The starting design was an 80-residue, three-helix minibinder set against the LCCL domain of human cochlin. All structures and binding effects described here were computed, and none were measured.

Target sequence: APIAITCFTRGLDIRKEKADVLCPGGCPLEEFSVYGNIVYASVSSICGAAVHRGVISNSGGPVRVYSLPGRENYSSVDANGIQSQMLSRWSASF

Starting binder: SQYEEDKELLLDFARLFIQEHGRFLKASKKKKKKIGRIFAKLRPEYISLMKKVKKLGPAEAKLVAEGYKKMEYVIKEAAQ

Computed backbone of the complex, before any changes:
């Protein structure tokens, strides 16, 4: 069963290689912190990244999170109502 | 090792604060307030990591101090 999380739970808050989580609906899109595209720095909001990626809408829903190695850079992309930000380097992704 | 992970995360946050400080300086008033809120939420975690990570080389220590300085500046300025 998916573990309920908040609008502000980050990739780095999940300490497993793989997790099924449940994002709430109605998160304030403008308050999401999202760094990257397709692969996101772990400081990013899980639910924000999921909406940005198109896996869910802001009505919420289940999201599968995988732990990935860090990147030397993450891109800034406007997608699905969210403008992600670039980040030079972060030690973990999702 | 937890210590090595904490150290990497500390350095990650330091770099993030420095980068986002640059974005803060150029941002609209509305975006400045958002960046300030984000930094304020991260501040306790940064301080906790600084206390846990006791051994840093000179370059690392300089980076962490710069990160702290930029973080404090942004929080203060965003509140005005």
């Amino acid at each position: 069963a998916p573990i309920a999380i908040t609008c502000f739970t980050r990739g780095l808050d999940i300490r497993k290689e793989k997790a099924d989580v449940l994002c709430p609906g109605g998160c304030p899109l403008e308050e999401f912190s999202v760094y990257g595209n397709i692969v996101y720095a772990s400081v990013s909001s899980i639910c924000g990244a999921a909406v940005h990626r198109g896996v869910i809408s802001n009505s919420g829903g289940p999201v599968r999170v995988y732990s990935l190695p860090g990147r030397e850079n993450y891109s800034s992309v406007d997608a699905n109502g969210i403008q992600s930000q670039m980040l030079s380097r972060w030690s973990a992704s999702f | 090792s937890q210590y090595e992970e904490d150290k990497e995360l500390l350095l990650d946050f330091a770099r993030l604060f420095i980068q986002e400080h640059g974005r803060f300086l150029k941002a609209s008033k509305k975006k400045k307030k958002k960046i300030g809120r984000i930094f304020a939420k991260l501040r306790p975690e940064y301080i906790s990591l600084m206390k846990k990570v006791k051994k840093l080389g000179p370059a690392e220590a300089k980076l962490v101090a710069e990160g702290y300085k930029k973080m404090e500046y942004v929080i203060k300025e965003a509140a005005q």

Helix 1 supplied most of the interface, lying along the target's loops. Binder Leu9, Phe13 and Leu16 gathered around target Trp90, with the latter two also reaching target Val43. Binder Asp12 hydrogen-bonded to target Ser91, while binder Gln19 and Arg23 bonded to the target stretch from Gln85 to Ser88. From helix 2, Lys34 bonded to the target backbone, and Arg37 and Glu45 formed salt bridges with target Glu31 and Arg10, respectively. Each round mutated the incumbent, the best design up to that point.

## Round 1: Phe13Trp, Leu16Ile, Lys34Ile

Binder Phe13 and Leu16 had shared target Val43 and Trp90, and binder Lys34 had bonded to the backbone of target Glu30 and Phe32. The prediction for these mutations was strongly affinity-reducing, and the starting design stayed. No reliable bound arrangement emerged. A bulkier ring or a β-branched side chain may have spoiled the fit around target Trp90, but the three effects could not be separated.

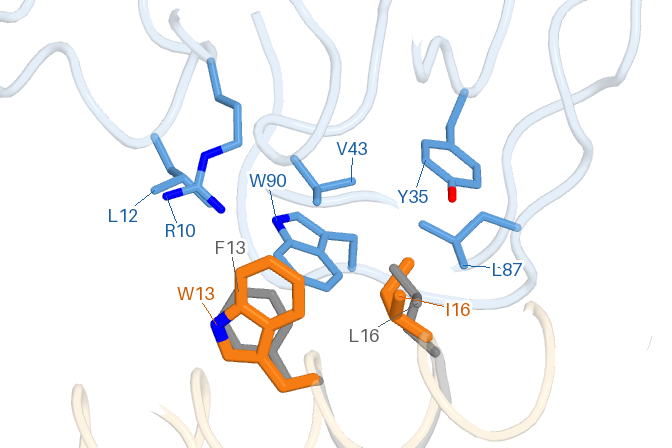
Leu16Ile and Phe13Trp, with old side chains in gray, new ones in orange, and target residues including Tyr35, Val43, Leu87 and Trp90 in blue. Throughout, dashed lines are the polar contacts of just the one model drawn; some don't hold up in repeat predictions, and the text doesn't count them.

## Round 2: Lys34Arg, Ile38Lys, Lys69Glu

Besides its backbone bonds, binder Lys34 had leaned on target Glu31. Binder Ile38 had grazed target Ser33, and Lys69 on helix 3 had no lasting contact. Checked in silico, the set looked like an upgrade, and it became the incumbent.

Binder Arg34 lay against target Glu30 and Glu31, keeping the backbone bond to Glu30. Binder Lys38 hydrogen-bonded to target Ser33 and Tyr35, and binder Glu20 gained a bond to the same tyrosine. A better fit to this polar patch was a plausible reason, though no single mutation or bond could be credited.

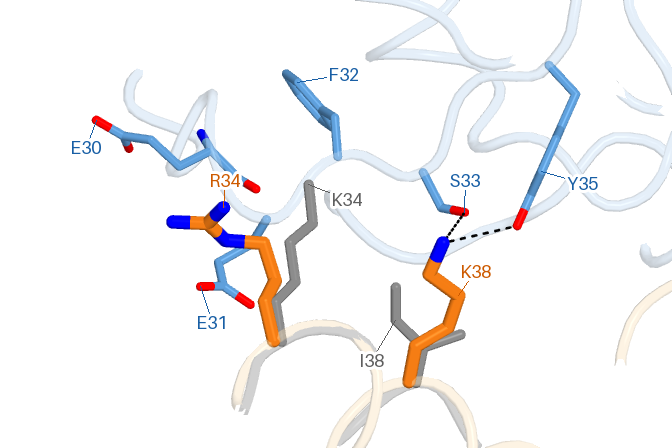
Lys34Arg and Ile38Lys beside target Glu30, Glu31, Phe32, Ser33 and Tyr35.

## Round 3: Gln19Ile, Lys54Thr

Binder Gln19 had bonded to the backbone of target Met86 and Ser88 and touched Leu87 between them. Lys54, in a binder loop, had no steady partner. Together the mutations strengthened predicted binding, and both were carried forward.

Binder Ile19 rested on target Leu87 and Ser88, Thr54 stayed free, and binder Leu16 lost contact with target Val43. Nonpolar packing may have been worth more here than glutamine's hydrogen bonds, which must first displace water, although Gln19Ile was not tested alone.

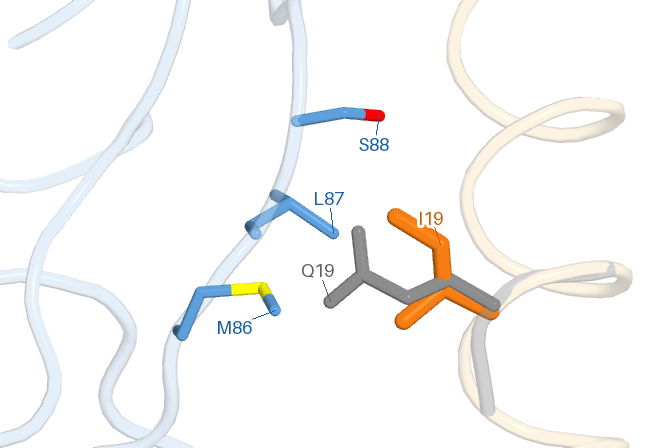
Gln19Ile beside target Met86, Leu87 and Ser88.

## Round 4: Asp12Lys, Phe13Trp, Arg15Trp, Lys41Trp

Binder Asp12 had bonded to target Ser91, and binder Phe13 had met target Val43 and Trp90. Binder Arg15 had lain against the like-charged target Arg89, while binder Lys41 had brushed target Phe8. Predicted binding after these mutations was sharply reduced, and they were dropped. The binder could not be placed with confidence. Removing the aspartate's hydrogen bonds and adding three large rings were both plausible causes.

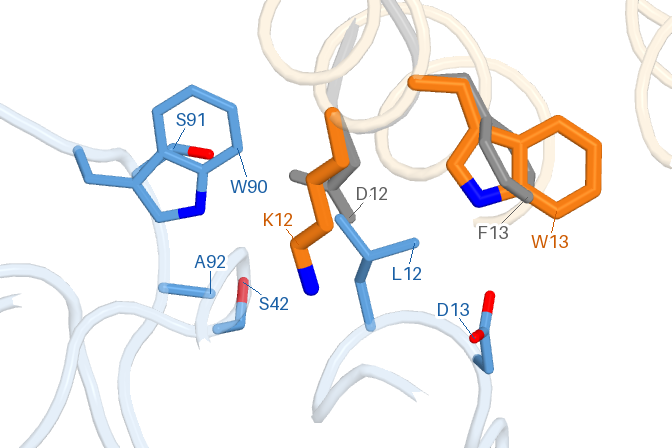
Asp12Lys and Phe13Trp, with the old binder laid onto the new pose, near target Leu12, Asp13, Ser42, Trp90, Ser91 and Ala92.

## Round 5: Ala59Ser, Glu66Leu

Both positions lay on binder helix 3, with no steady hold on the target. With these mutations made, modelled binding stayed about put, and the incumbent stood. Neither new side chain engaged the target, which probably explained the result. Binder Arg34 traded its backbone bond to target Glu30 for a salt bridge, and binder Arg23 lost its bond to target Gln85.

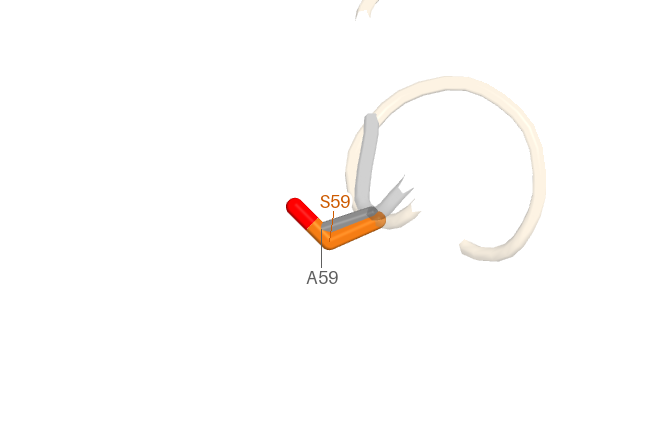
Ala59Ser, with no target residue close enough to draw.

## Round 6: Asp6Asn, Ile18Val, Gly57Ser

Binder Asp6 and Ile18 on helix 1 and Gly57 in a loop had all lacked lasting target contacts. The computed verdict was roughly affinity-neutral, and none was kept. The replacements were equally uninvolved, though binder Arg15 slipped off target Arg89. Even the main binding helix seemed to tolerate mild changes outside its contact face.

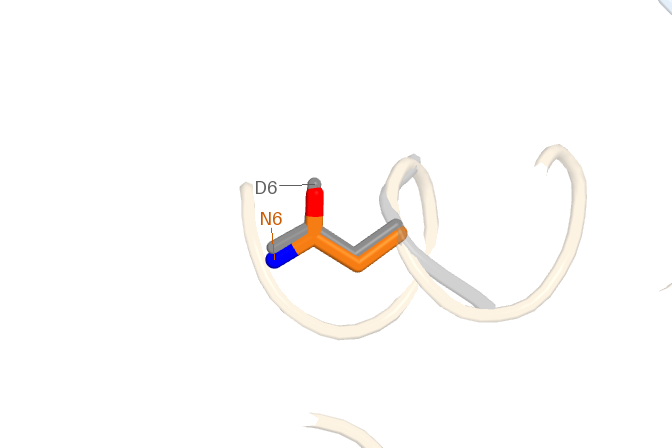
Asp6Asn, with no target residue in drawing range.

## Round 7: Asp6Asn, Ser28Asp

Neither binder Asp6 nor the binder's loop residue Ser28 had consistently touched the target. In silico the pair looked like a wash, leaving the incumbent in place. The new residues found no partners, so moving the negative charge apparently mattered little. Binder Leu16 regained target Val43, while binder Arg23 lost its bond to target Gln85.

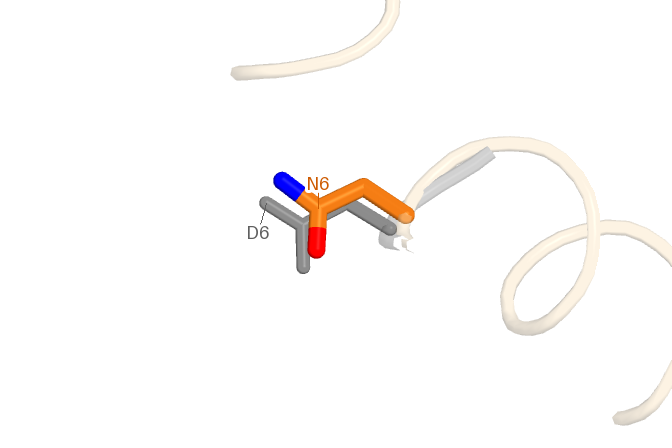
The Asp6Asn site, without any target residue near enough to show.

## Round 8: Phe13Leu, Glu66Lys

Binder Phe13 had spanned target Val43 and Trp90, whereas binder Glu66 had sat outside the interface. The pair weakened predicted binding and was discarded.

Binder Leu13 still met target Trp90 but no longer reached Val43, and binder Lys66 made no steady contact. Binder Leu16 picked up target Val43, but binder Arg15 and Arg34 each lost an interaction. The likeliest cause was that leucine filled the hydrophobic site less fully than the aromatic ring, though the charge reversal could have contributed.

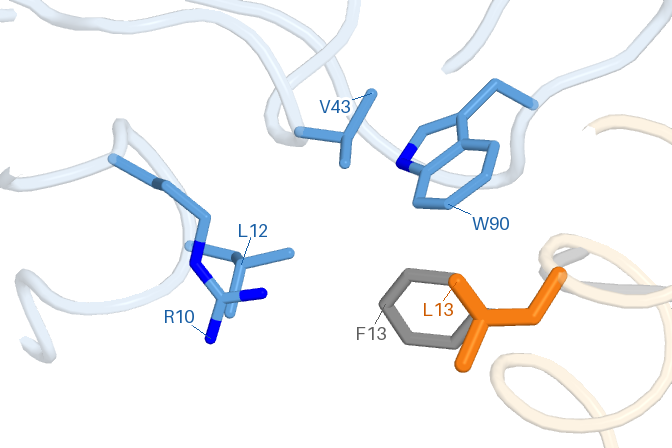
Phe13Leu among target Arg10, Leu12, Val43 and Trp90.

## Round 9: Ile18Val, Gly57Ser

Binder Ile18 and Gly57 had no regular target partners. Computed binding after these mutations was essentially unchanged, and the incumbent remained. Val18 and Ser57 also stayed out of the interface, the probable reason for the tie. Binder Arg34 again switched from a backbone bond to a salt bridge with target Glu30.

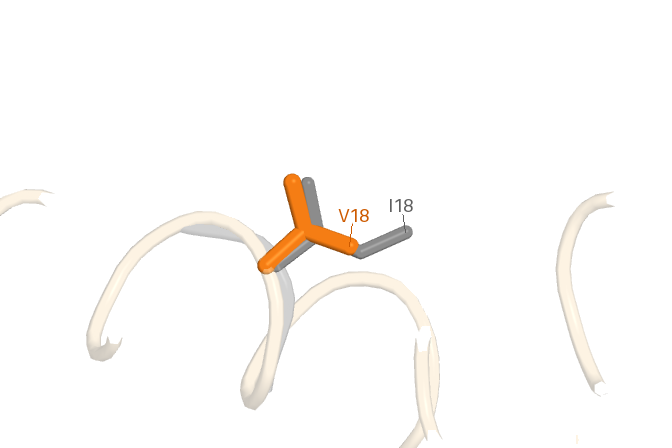
Ile18Val, with no target residue close enough to appear.

## Round 10: Ile18Val, Glu66Leu, Lys70Arg

None of these binder residues, on helices 1 and 3, had steadily engaged the target. With all three replaced, expected binding held about level, and they were not adopted. The new side chains made no lasting contacts. A salt bridge appeared between binder Glu8 and target Arg89, without evident benefit.

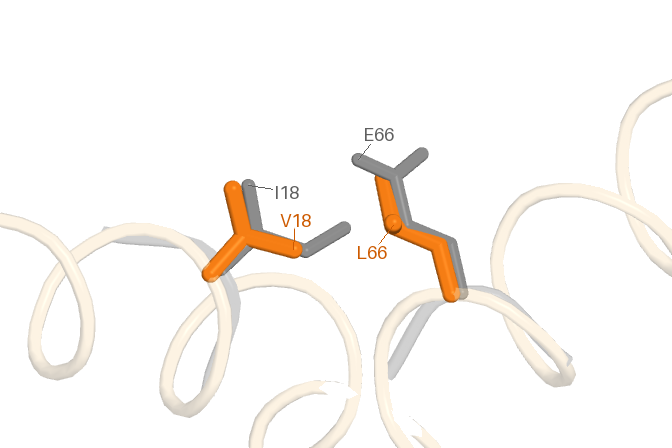
Ile18Val and Glu66Leu, with no target residue in drawing range.

## Round 11: Asp12Leu, Arg15Leu, Arg37Tyr

Binder Asp12 had bonded to both the backbone and side chain of target Ser91. Binder Arg15 had touched target Arg89, and binder Arg37 had paired with target Glu31. The set was predicted to be strongly affinity-reducing and was rejected. No dependable complex was obtained. Losing polar anchors on two helices probably outweighed any relief from separating the two like-charged arginines.

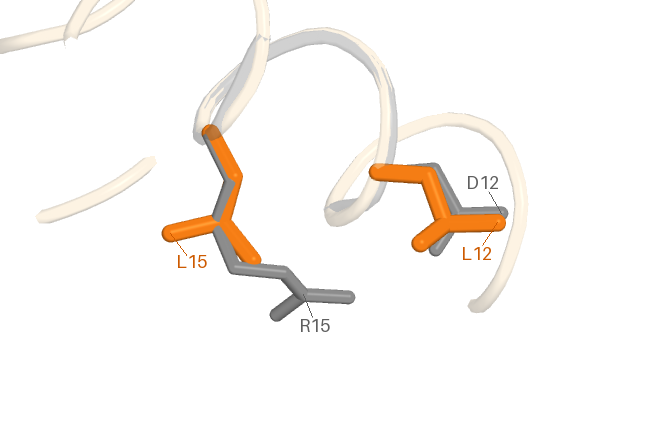
Asp12Leu and Arg15Leu, with the old binder laid onto the new pose and no target residue near enough to draw.

## Round 12: Phe13Leu, Ile19Gln, His21Tyr, Val74Ile

Binder Phe13 had covered target Val43 and Trp90, and binder Ile19 had covered target Leu87 and Ser88. The other two positions had no steady contacts. Checked computationally, this looked like a large downgrade, and the incumbent held.

Binder Leu13 kept only target Trp90, Gln19 recovered its bonds to the target backbone, and Tyr21 and Ile74 stayed free. Binder Arg15, Leu16 and Arg23 each lost an interaction along the target loop. The drop exceeded that of round 8, which suggested, without proving, that isoleucine suited position 19 better than glutamine.

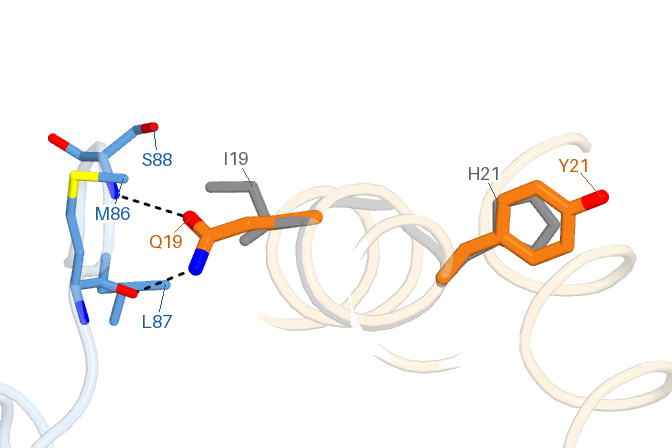
Ile19Gln and His21Tyr, shown with target Met86, Leu87 and Ser88.

## Round 13: Leu16Val, Lys41Leu

Binder Leu16 had nestled among target Tyr35, Leu87 and Trp90, while binder Lys41 had only skimmed target Phe8. These mutations greatly weakened modelled binding and were left behind. With no trustworthy pose, new contacts could not be read. The shorter, β-branched valine may have failed to fill leucine's space, echoing the isoleucine of round 1, though neither was tested alone.

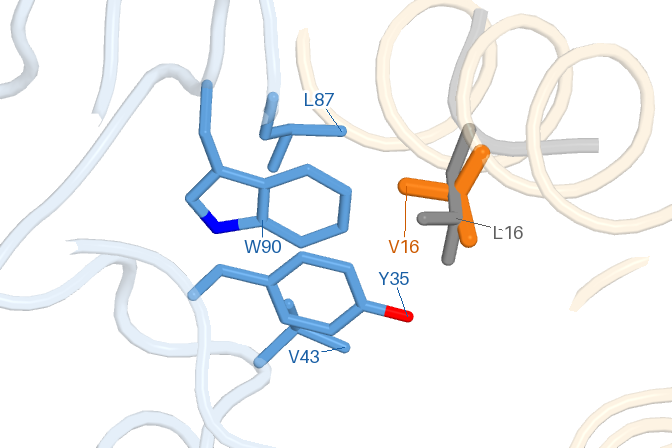
Leu16Val among target Tyr35, Val43, Leu87 and Trp90.

## Round 14: Arg34Lys, Lys38Leu

Binder Arg34 had bonded to the backbone of target Glu30 and Phe32, and binder Lys38 to target Ser33 and Tyr35. Predicted binding afterward was about the same, so the incumbent was retained.

Binder Lys34 made the same backbone bonds, while Leu38 only brushed the two target residues. Binder Glu8 and Leu16 gained contacts, and binder Arg15 lost one. The hydrogen bonds of Lys38 thus appeared dispensable, leaving the source of the round 2 gain unsettled.

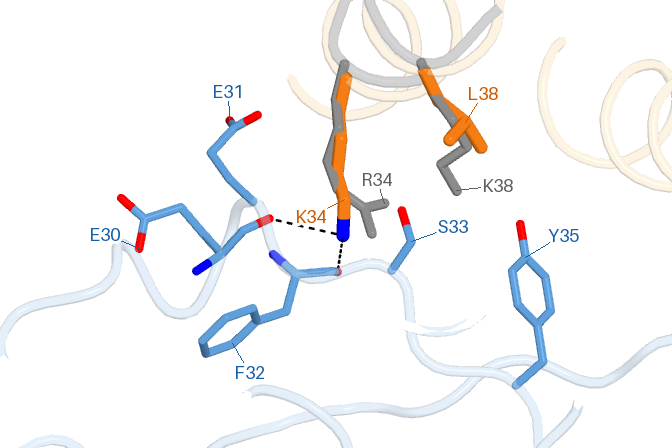
Arg34Lys and Lys38Leu beside target Glu30, Glu31, Phe32, Ser33 and Tyr35.

## Round 15: Phe39Leu, Ala59Ser, Glu66Leu, Lys70Arg

Binder Phe39 on helix 2 and the three helix 3 residues had no persistent target contacts. With these mutations made, predicted binding went up slightly, and all four entered the incumbent.

None of the replacements engaged the target, but binder Leu16 regained target Val43 and binder Ile19 reached target Met86. Only Phe39Leu had not appeared in earlier neutral rounds. It may have subtly repacked the binder, but it was not isolated, and direct contacts did not explain the gain.

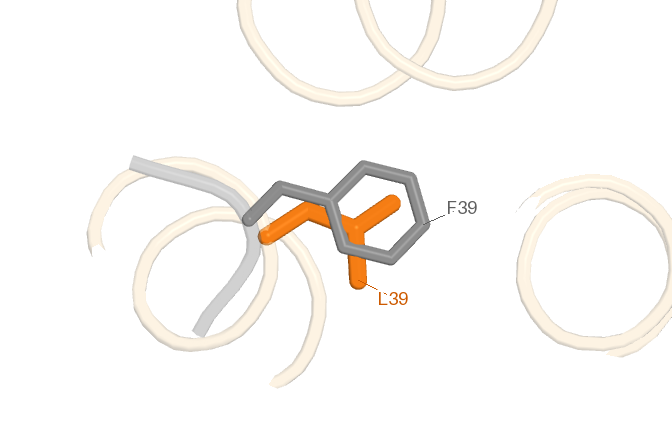
Phe39Leu, with no target residue close enough to draw.

## The resulting design

The best design came from round 15: SQYEEDKELLLDFARLFIIEHGRFLKASKKKKKRIGRKLAKLRPEYISLMKKVTKLGPSEAKLVALGYERMEYVIKEAAQ

It carried Gln19Ile, Lys34Arg, Ile38Lys, Phe39Leu, Lys54Thr, Ala59Ser, Glu66Leu, Lys69Glu and Lys70Arg. Its predicted binding was far better than that of the start, and its interface was modelled with confidence.

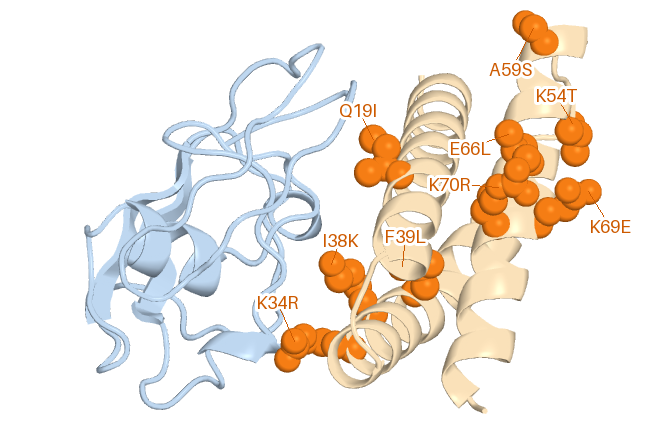
The whole final complex, with the target in pale blue, the binder in pale orange and side chains that differ from the start as orange spheres.

The predictions favored a hydrophobic stripe on binder helix 1: Leu9 against target Trp90, Phe13 across target Val43 and Trp90, Leu16 among target Tyr35, Val43, Leu87 and Trp90, and Ile19 along target Met86 to Ser88.

Around it, they favored matched polar side chains. Binder Asp12, Glu20 and Arg23 hydrogen-bonded to target Ser91, Tyr35 and Gln85, respectively. Binder Arg34 and Arg37 faced target Glu30 and Glu31, while binder Glu5 and Glu45 paired with target Arg15 and Arg10. Lysine at binder position 34 together with leucine at 38 served about as well, and mutations confined to noncontacting positions changed little.

The predictions argued against tryptophan or leucine at binder position 13, β-branched residues at 16, a return to glutamine at 19, and sets that replaced binder Asp12 and Arg15 along with Arg37 or Lys41. Each warning came from combined mutations, but together they favored preserving the size and shape of the side chains around target Trp90 and keeping the polar anchors beside them.